The surface this binder covers on its target, a bacterial DUF1064 domain-containing protein, is made up of an exposed strand edge, the helices around it and a short loop. Lysines and arginines are scattered across it, with hydrophobic side chains lying between them. All the binding outcomes described here are predictions, drawn from computer models of the two proteins together, and neither they nor the structures were measured.

The target sequence: MKKKSYRGTRCEKRTMSKCADGVARTYSVLESKYADKLEADPNVKEFRCQVLLEGLDIGKYCSDFVATKVDGELMVRECVYRKHLTKPMTAKLLDASRNFWRRRWVEDWGIVVDKKEDADGEKPTD

The starting minibinder, 77 residues long: GSEFEVIPGLRELHLKVYRELKENGTLSPEDAIKLQSIVEWLKPRPPDPKDEELDDEFKAALEELKKDAAAAAAAQQ

A model of the two together, with the target as the first chain:
């Protein structure tokens, strides 16, 4: 959620058959690449982008991806760039997300980070 | 090649970032203090039924981070 502007950042909209709304909404290259992975993953039946977590004390926060796996279990992924991981607020948001989903019996929670080898570089793939 | 990593452990992630910054020589005193505060704040708490356990390499990184943060804080006095 601690993106610079959740509404003013370039939202990329792409038609994706496994996305529950038919359209994946992503706000970074990292999210766009991970959406591609979810679309291609045979273990993923369906996914949603930007899922609002209700009732958080820290305010409004959306998980970047929530997927339903083929076995019916949920999978949650939060996308974050390494450069933000020294910020205390980033850690607080991630921890709030992890605890929210643990209380909902989601075991498969993880953080998607950019590769350290490519941290300062960007490939023109979009 | 994968363009991202998926990391399930939140404390492990922050200790991994600490090691990377230290190995690259880019760990500032401010970042050491912030990372130590983050990792301390993320300690397992009773309401959570299950938390990550740190492997020995991350336990060692945690002890080094504590020393770096303490030294940085002392230098600010």
């Amino acid at each position: 959620m601690k993106k610079k502007s959740y509404r003013g950042t370039r939202c990329e909209k792409r038609t994706m058959s496994k996305c529950a709304d038919g359209v994946a909404r992503t706000y970074s290259v990292l999210e766009s690449k991970y959406a591609d992975k979810l679309e291609a993953d045979p273990n993923v039946k369906e996914f949603r982008c930007q899922v609002l977590l209700e009732g958080l004390d820290i305010g409004k926060y959306c998980s970047d991806f929530v997927a339903t796996k083929v076995d019916g279990e949920l999978m949650v992924r939060e996308c974050v760039y390494r450069k933000h991981l020294t910020k205390p607020m980033t850690a607080k948001l991630l921890d709030a997300s992890r605890n929210f989903w643990r209380r909902r019996w989601v075991e498969d929670w993880g953080i998607v980070v950019d590769k350290k080898e490519d941290a300062d570089g960007e490939k023109p793939t979009d | 090649g994968s363009e991202f990593e998926v990391i399930p452990g939140l404390r492990e992630l922050h200790l991994k970032v600490y090691r990377e910054l230290k190995e690259n020589g880019t760990l500032s005193p401010e970042d050491a203090i912030k990372l130590q505060s983050i990792v301390e704040w993320l300690k397992p708490r009773p309401p959570d039924p299950k938390d990550e356990e740190l492997d020995d390499e991350f336990k060692a990184a945690l002890e080094e981070l504590k020393k770096d943060a303490a030294a940085a804080a002392a230098a600010q006095q």

At the outset, the binder's strand paired with the target's at Ile111 and Val113. Its first helix lay against the target's Leu85 and Leu94, its second ran past Thr86 and Pro88 toward Asp95, and acidic residues further along met Arg98 and Arg102. A script chose changes to the binder, and each variant was built on and compared with the template, meaning the best design up to that point.

With E3R, E20Q and W41F in place, the first variant was predicted to outperform the template as a binder. The binder's Glu3 had only grazed the target, whereas Arg3 made a backbone hydrogen bond with Lys115 and rested against Asp118 and Lys33, despite sharing the latter's charge. Gln20 traded a salt bridge to the target's Arg82 for a hydrogen bond, and Phe41 lay on Lys92 and Asp95 just as tryptophan had. Extending the strand pairing may have helped, though the three changes cannot be separated. All were carried forward.

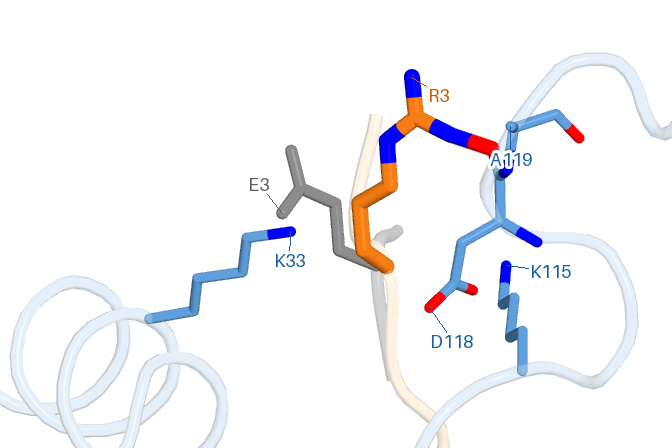
E3R beside the target's Lys33, Lys115 and Asp118, with the old side chain in gray, the new one in orange and target residues in blue. Here and below, any dashes link polar atoms that lie close in one sampled model; the text counts only contacts that most of the models share.

R3K, E5Y and L35Q gave a variant whose modelled grip was far looser than before. In the template, Arg3 and Glu5 both paired with the target's backbone, and Leu35 in the second helix leaned on its Thr86. The variant had no reliable placement on the target, so there were no new contacts to show which change did the damage. The template stayed.

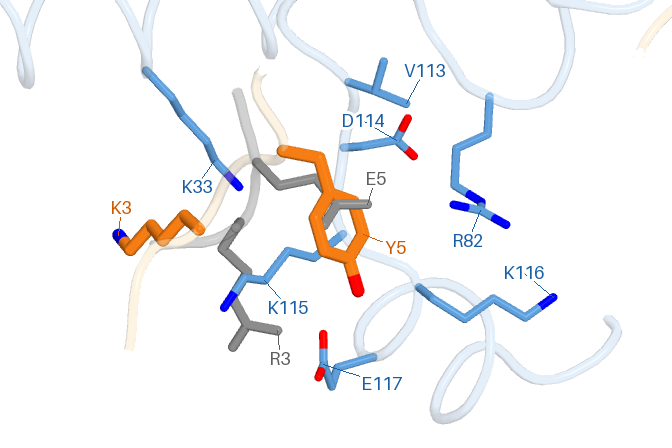
E5Y and R3K, with the target's Lys33, Arg82, Val113 and Lys115.

Next to the template, the F4P variant was predicted to bind far worse. The binder's Phe4 had nestled among the target's Leu30, Lys33, Tyr34, Lys37 and Val112, and with proline the model could not settle on a complex. Proline removes the aromatic ring, lacks a backbone NH and fits poorly within a strand, so this single change probably disturbed both the packing and the pairing beside it. It was dropped.

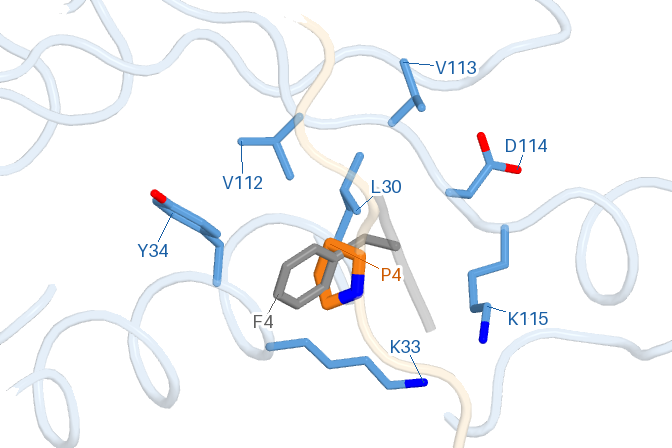
F4P among the target's Leu30, Lys33, Tyr34 and Val112.

Once H14Y, Q20E and K34N went in, the template was outperformed in the prediction. In the first helix, His14 had simply rested on the target's Leu85. Tyr14 kept that contact, reached Ala91 and hydrogen-bonded to the Leu85 backbone, as suits a longer ring tipped with a hydroxyl. Glu20 restored the salt bridge to Arg82, and Asn34 settled on Pro88, which lysine had hardly reached. The binder's Asp31 also gained a hydrogen bond to Thr86, while a little packing was lost at positions 4, 5 and 10. No one change could be credited, and the three together made the new template.

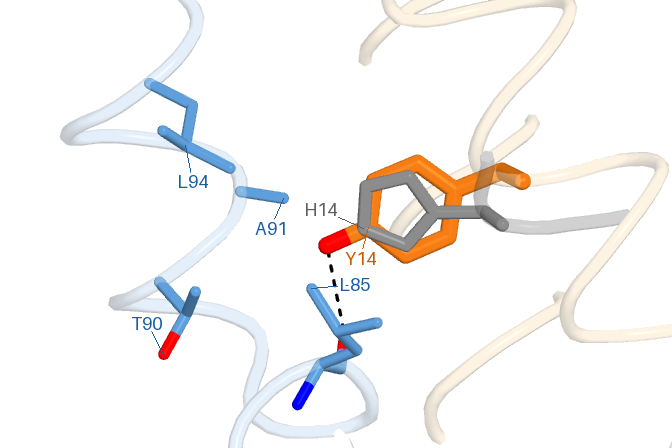
H14Y with the target's Leu85, Thr90, Ala91 and Leu94.

The variant carrying F4D, E5I and R45H had a much weaker predicted grip. Asp4 formed a salt bridge with the target's Arg82 and took over the backbone bond to Val113, while Ile5 moved onto Tyr34 and Val112, where Phe4 had been. This suggests that the strand slipped by one residue, and the binder's Ile7 did lose its backbone bond to Ile111. In the loop after the second helix, His45 gave up arginine's salt bridge to the target's Asp95. None of the changes was kept.

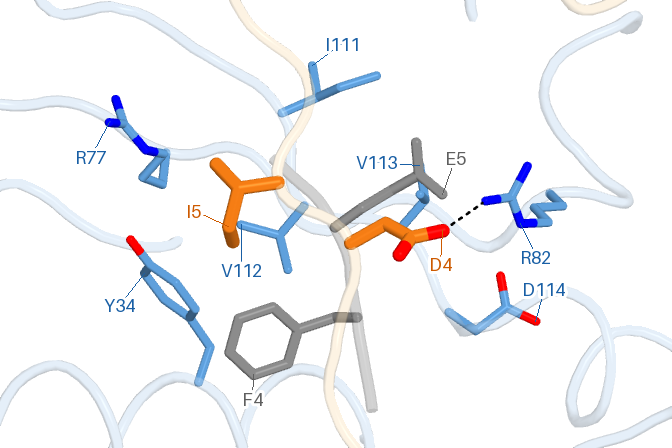
F4D and E5I near the target's Tyr34, Arg82, Val112 and Val113.

V17L, D31P and L35W produced a variant expected to bind far worse than the template. The binder's Val17 had sat against the target's Leu85, but the larger leucine only brushed it. Pro31 lost aspartate's hydrogen bond and packing with Thr86, although Trp35 still touched that residue. Further away, the binder's Asp48 lost its salt bridge to Arg98. The helices may have fitted less closely around the target's loop, and the variant was set aside.

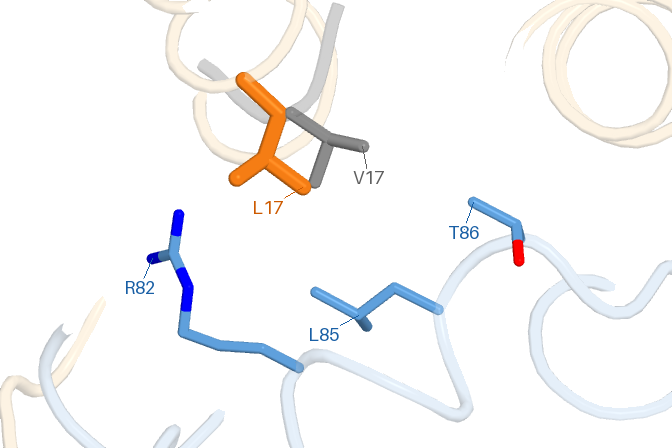
V17L beside the target's Arg82, Leu85 and Thr86.

With E5D, E20M and L42Q applied, the template remained by far the better binder in the model. Glu5 had paired with the target's Val113, Glu20 had formed the salt bridge to Arg82, and Leu42 had lain at the fringe of Asp95. Methionine cannot replace that charge pairing, but no dependable complex emerged, so the cause remained uncertain.

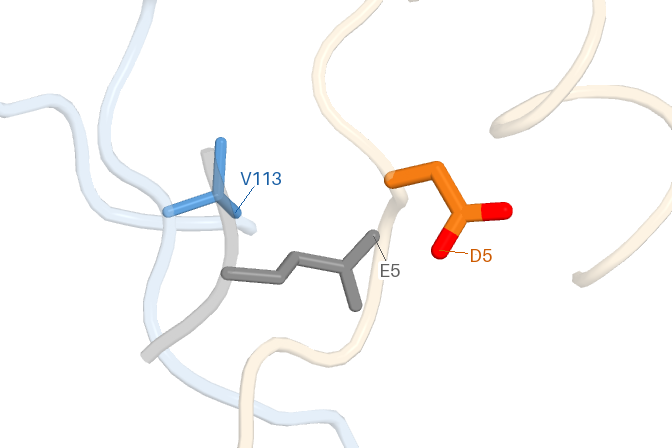
E5D near the target's Val113, with the variant laid onto the earlier design's pose.

For E5D combined with F41I and D48L, the computed grip was looser than before. Asp5 kept the backbone bond to the target's Val113 and added salt bridges to Arg82 and Lys115. Ile41, however, touched Lys92 without reaching Asp95, and Leu48 lost aspartate's salt bridges to Arg98 and Arg102. The binder's Arg45 now sat close to those same arginines, where it would be repelled. The losses at this end plausibly outweighed the gains along the strand, and the template was retained.

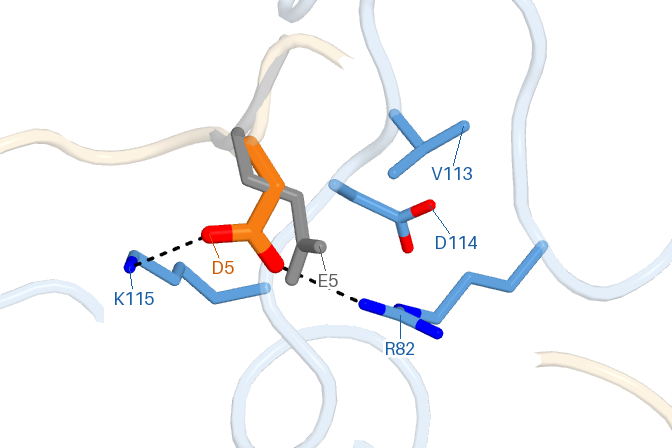
E5D with the target's Arg82, Val113, Asp114 and Lys115.

Compared with the template, the D55M variant was predicted to bind better. Position 55 lies in the binder's third helix, and neither aspartate nor methionine made lasting contact with the target, so the contacts do not explain the gain. Methionine favors helices more than aspartate does and might have steadied the binder's own fold. The change joined the template.

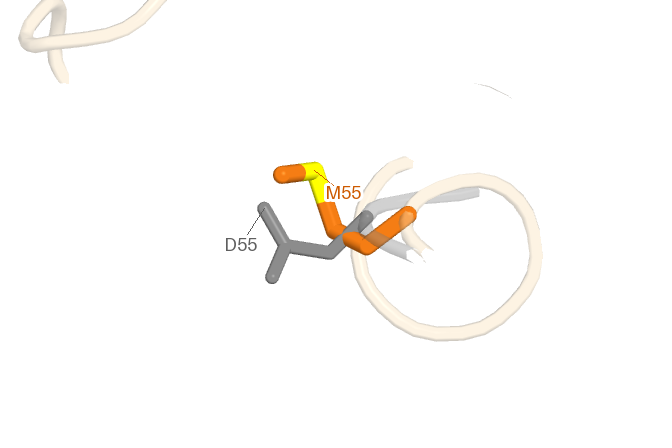
D55M, with no target residue close enough to be drawn.

When L10P went in, the modelled advantage lay heavily with the template. Near the start of the first helix, Leu10 had packed against the target's Leu94, Asp95 and Trp109. Pro10 touched Trp109 and Arg98 but lost Leu94 and Asp95, and the binder's Asp48 let go of Arg98. Proline is shorter than leucine and constrains the backbone, so it probably filled this largely hydrophobic patch poorly. Leucine stayed.

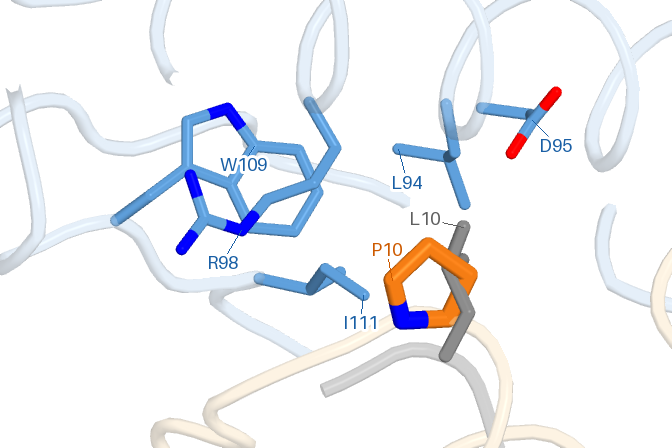
L10P among the target's Leu94, Asp95, Arg98 and Trp109.

F4M, I7Y and L10P together left the predicted grip far looser. Met4 occupied the same site as phenylalanine and also reached the target's Leu30, while Tyr7 kept the backbone bond to Ile111 and added packing on Val113. Pro10 touched Leu94 this time, but again lost Asp95, and the binder's loop shed contacts with Asp95, Arg98 and Arg102. Since L10P had done so badly alone, the result said little about the other two changes. All three were discarded.

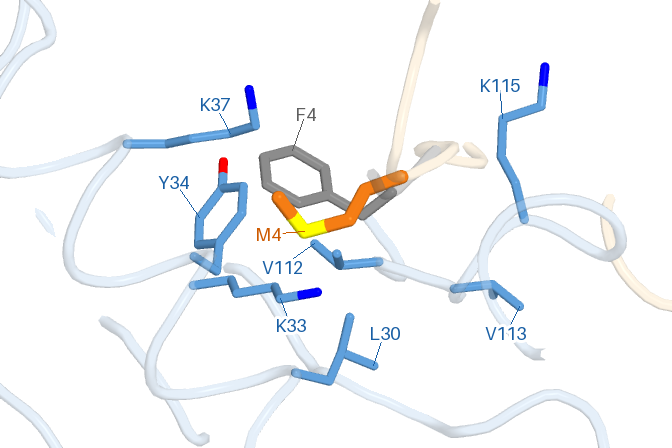
F4M among the target's Leu30, Lys33, Tyr34, Lys37 and Val112.

Measured against the template's prediction, the E5L, I7Q and R45N variant was expected to bind far worse. Leu5 and Gln7 preserved the backbone bonds to the target's Val113 and Ile111, and Leu5 added a contact with Lys115. Asn45 lost arginine's hold on Asp95, and the binder's Pro46 and Asp48 came away from the target's arginines. Intact strand pairing was evidently not enough, perhaps because the loop had detached. The template was unchanged.

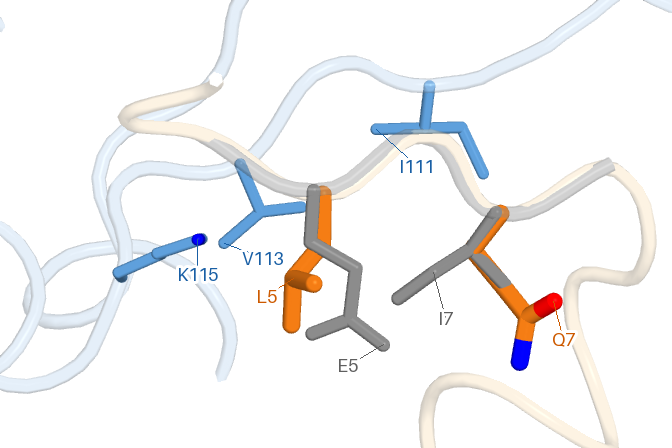
E5L and I7Q along the target's Ile111, Val113 and Lys115.

After F4G, Y14R and P49V, the template was still much the stronger binder by prediction. These changes removed the ring that sat by the target's Tyr34, the ring that covered Leu85 and Ala91, and a proline at the edge of Arg98. Losing both aromatic side chains is a plausible cause, but the model offered no trustworthy arrangement in which to check.

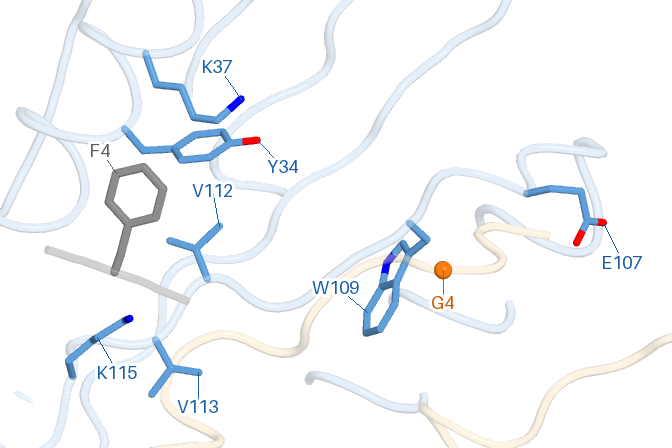
F4G near the target's Tyr34, Lys37 and Val112, with the variant laid onto the earlier design's pose.

The D31E, E40D and F41W variant held the target far more loosely in the model. The longer Glu31 lost the hydrogen bond to the target's Thr86 and scarcely touched it. Position 40 stayed out of contact, and Trp41 kept Lys92 and Asp95 while adding Ala91. Elsewhere, the binder's Lys16 came near the like-charged Arg82, and Pro46 left Arg102. Aspartate's shorter reach may suit Thr86 better, though the change was never tried alone. The variant was not kept.

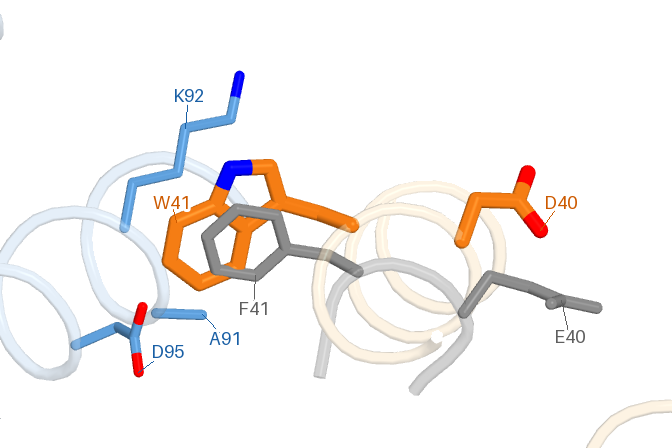
F41W and E40D, with the target's Ala91, Lys92 and Asp95.

F4R, L21F and L35V yielded a variant predicted to bind far worse than the template. Phe4 had been flanked by the target's Lys33 and Lys37, unpromising neighbors for an arginine. The binder's Leu35 had packed on Thr86, with Leu21 just in reach of it. No convincing complex was found, leaving any explanation tentative, and the template stood.

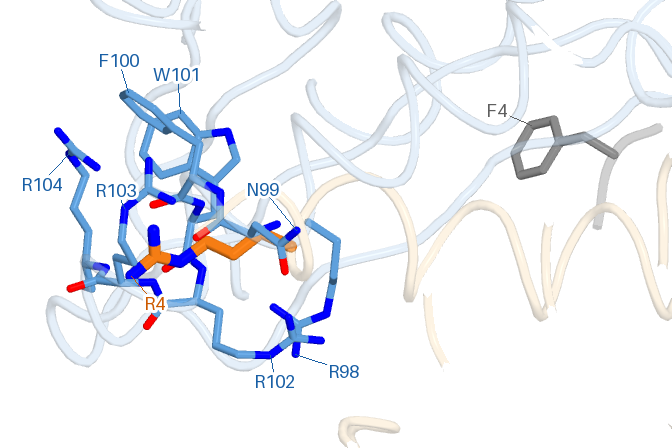
F4R with the target's Arg98, Trp101 and Arg102, the variant laid onto the earlier design's pose.

With L13A, L21A and P49A made, the template kept the lead in predicted binding. The binder's Leu13 had bridged the target's Leu85 and Ile111, whereas Ala13 only just reached Ile111. Ala21 and Ala49 lost what had been marginal contacts with Thr86 and Arg98. A gap left at position 13 seems the likeliest cause, although all three side chains shrank together.

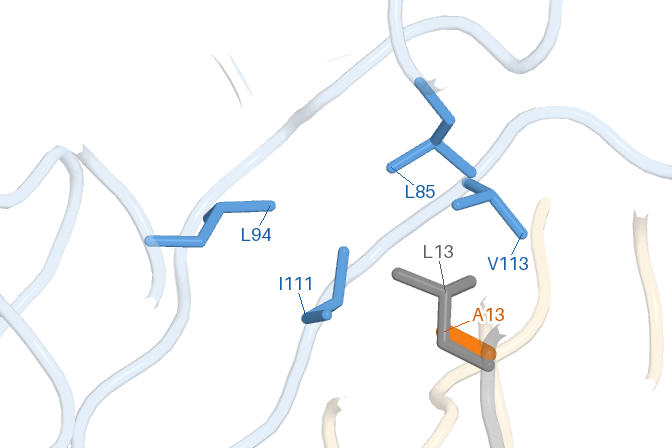
L13A among the target's Leu85, Leu94, Ile111 and Val113.

The best design overall was therefore the D55M variant, predicted to bind far better than the starting design and modelled with a confident interface. It carried E3R, H14Y, K34N, W41F and D55M, with position 20 back at its original glutamate.

Its sequence: GSRFEVIPGLRELYLKVYRELKENGTLSPEDAINLQSIVEFLKPRPPDPKDEELMDEFKAALEELKKDAAAAAAAQQ

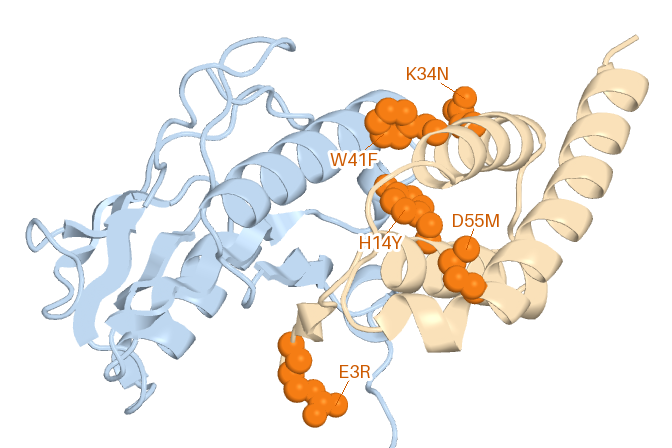
The whole final complex, with the target in pale blue, the binder in pale orange and the side chains that differ from the start as orange spheres.

For this target, the predictions favor a binder strand that pairs through Arg3, Glu5 and Ile7 with the target's Lys115, Val113 and Ile111, and that places a large hydrophobic side chain, here Phe4, against Tyr34 and Val112. On the first helix they favor leucine at position 10 for the target's Leu94 and Trp109, with Leu13, Tyr14 and Val17 gathered around its Leu85. The second helix did best with Asp31 hydrogen-bonded to Thr86, Asn34, Leu35 and Ile38 covering Thr86 and Pro88, and Phe41 across Lys92 and Asp95.

At the edges, the models favor complementary charges, with the binder's Glu20 facing Arg82, Arg45 facing Asp95, and Asp48 facing Arg98 and Arg102. Away from the interface, they prefer methionine to aspartate at position 55. The clearest thing to avoid is proline at position 4 or 10, since each was predicted to be very costly on its own. The evidence from combined changes is less certain, but it argues against small or charged residues at position 4, shrinking Leu13, replacing Asp31 and removing the charge at position 45 or 48.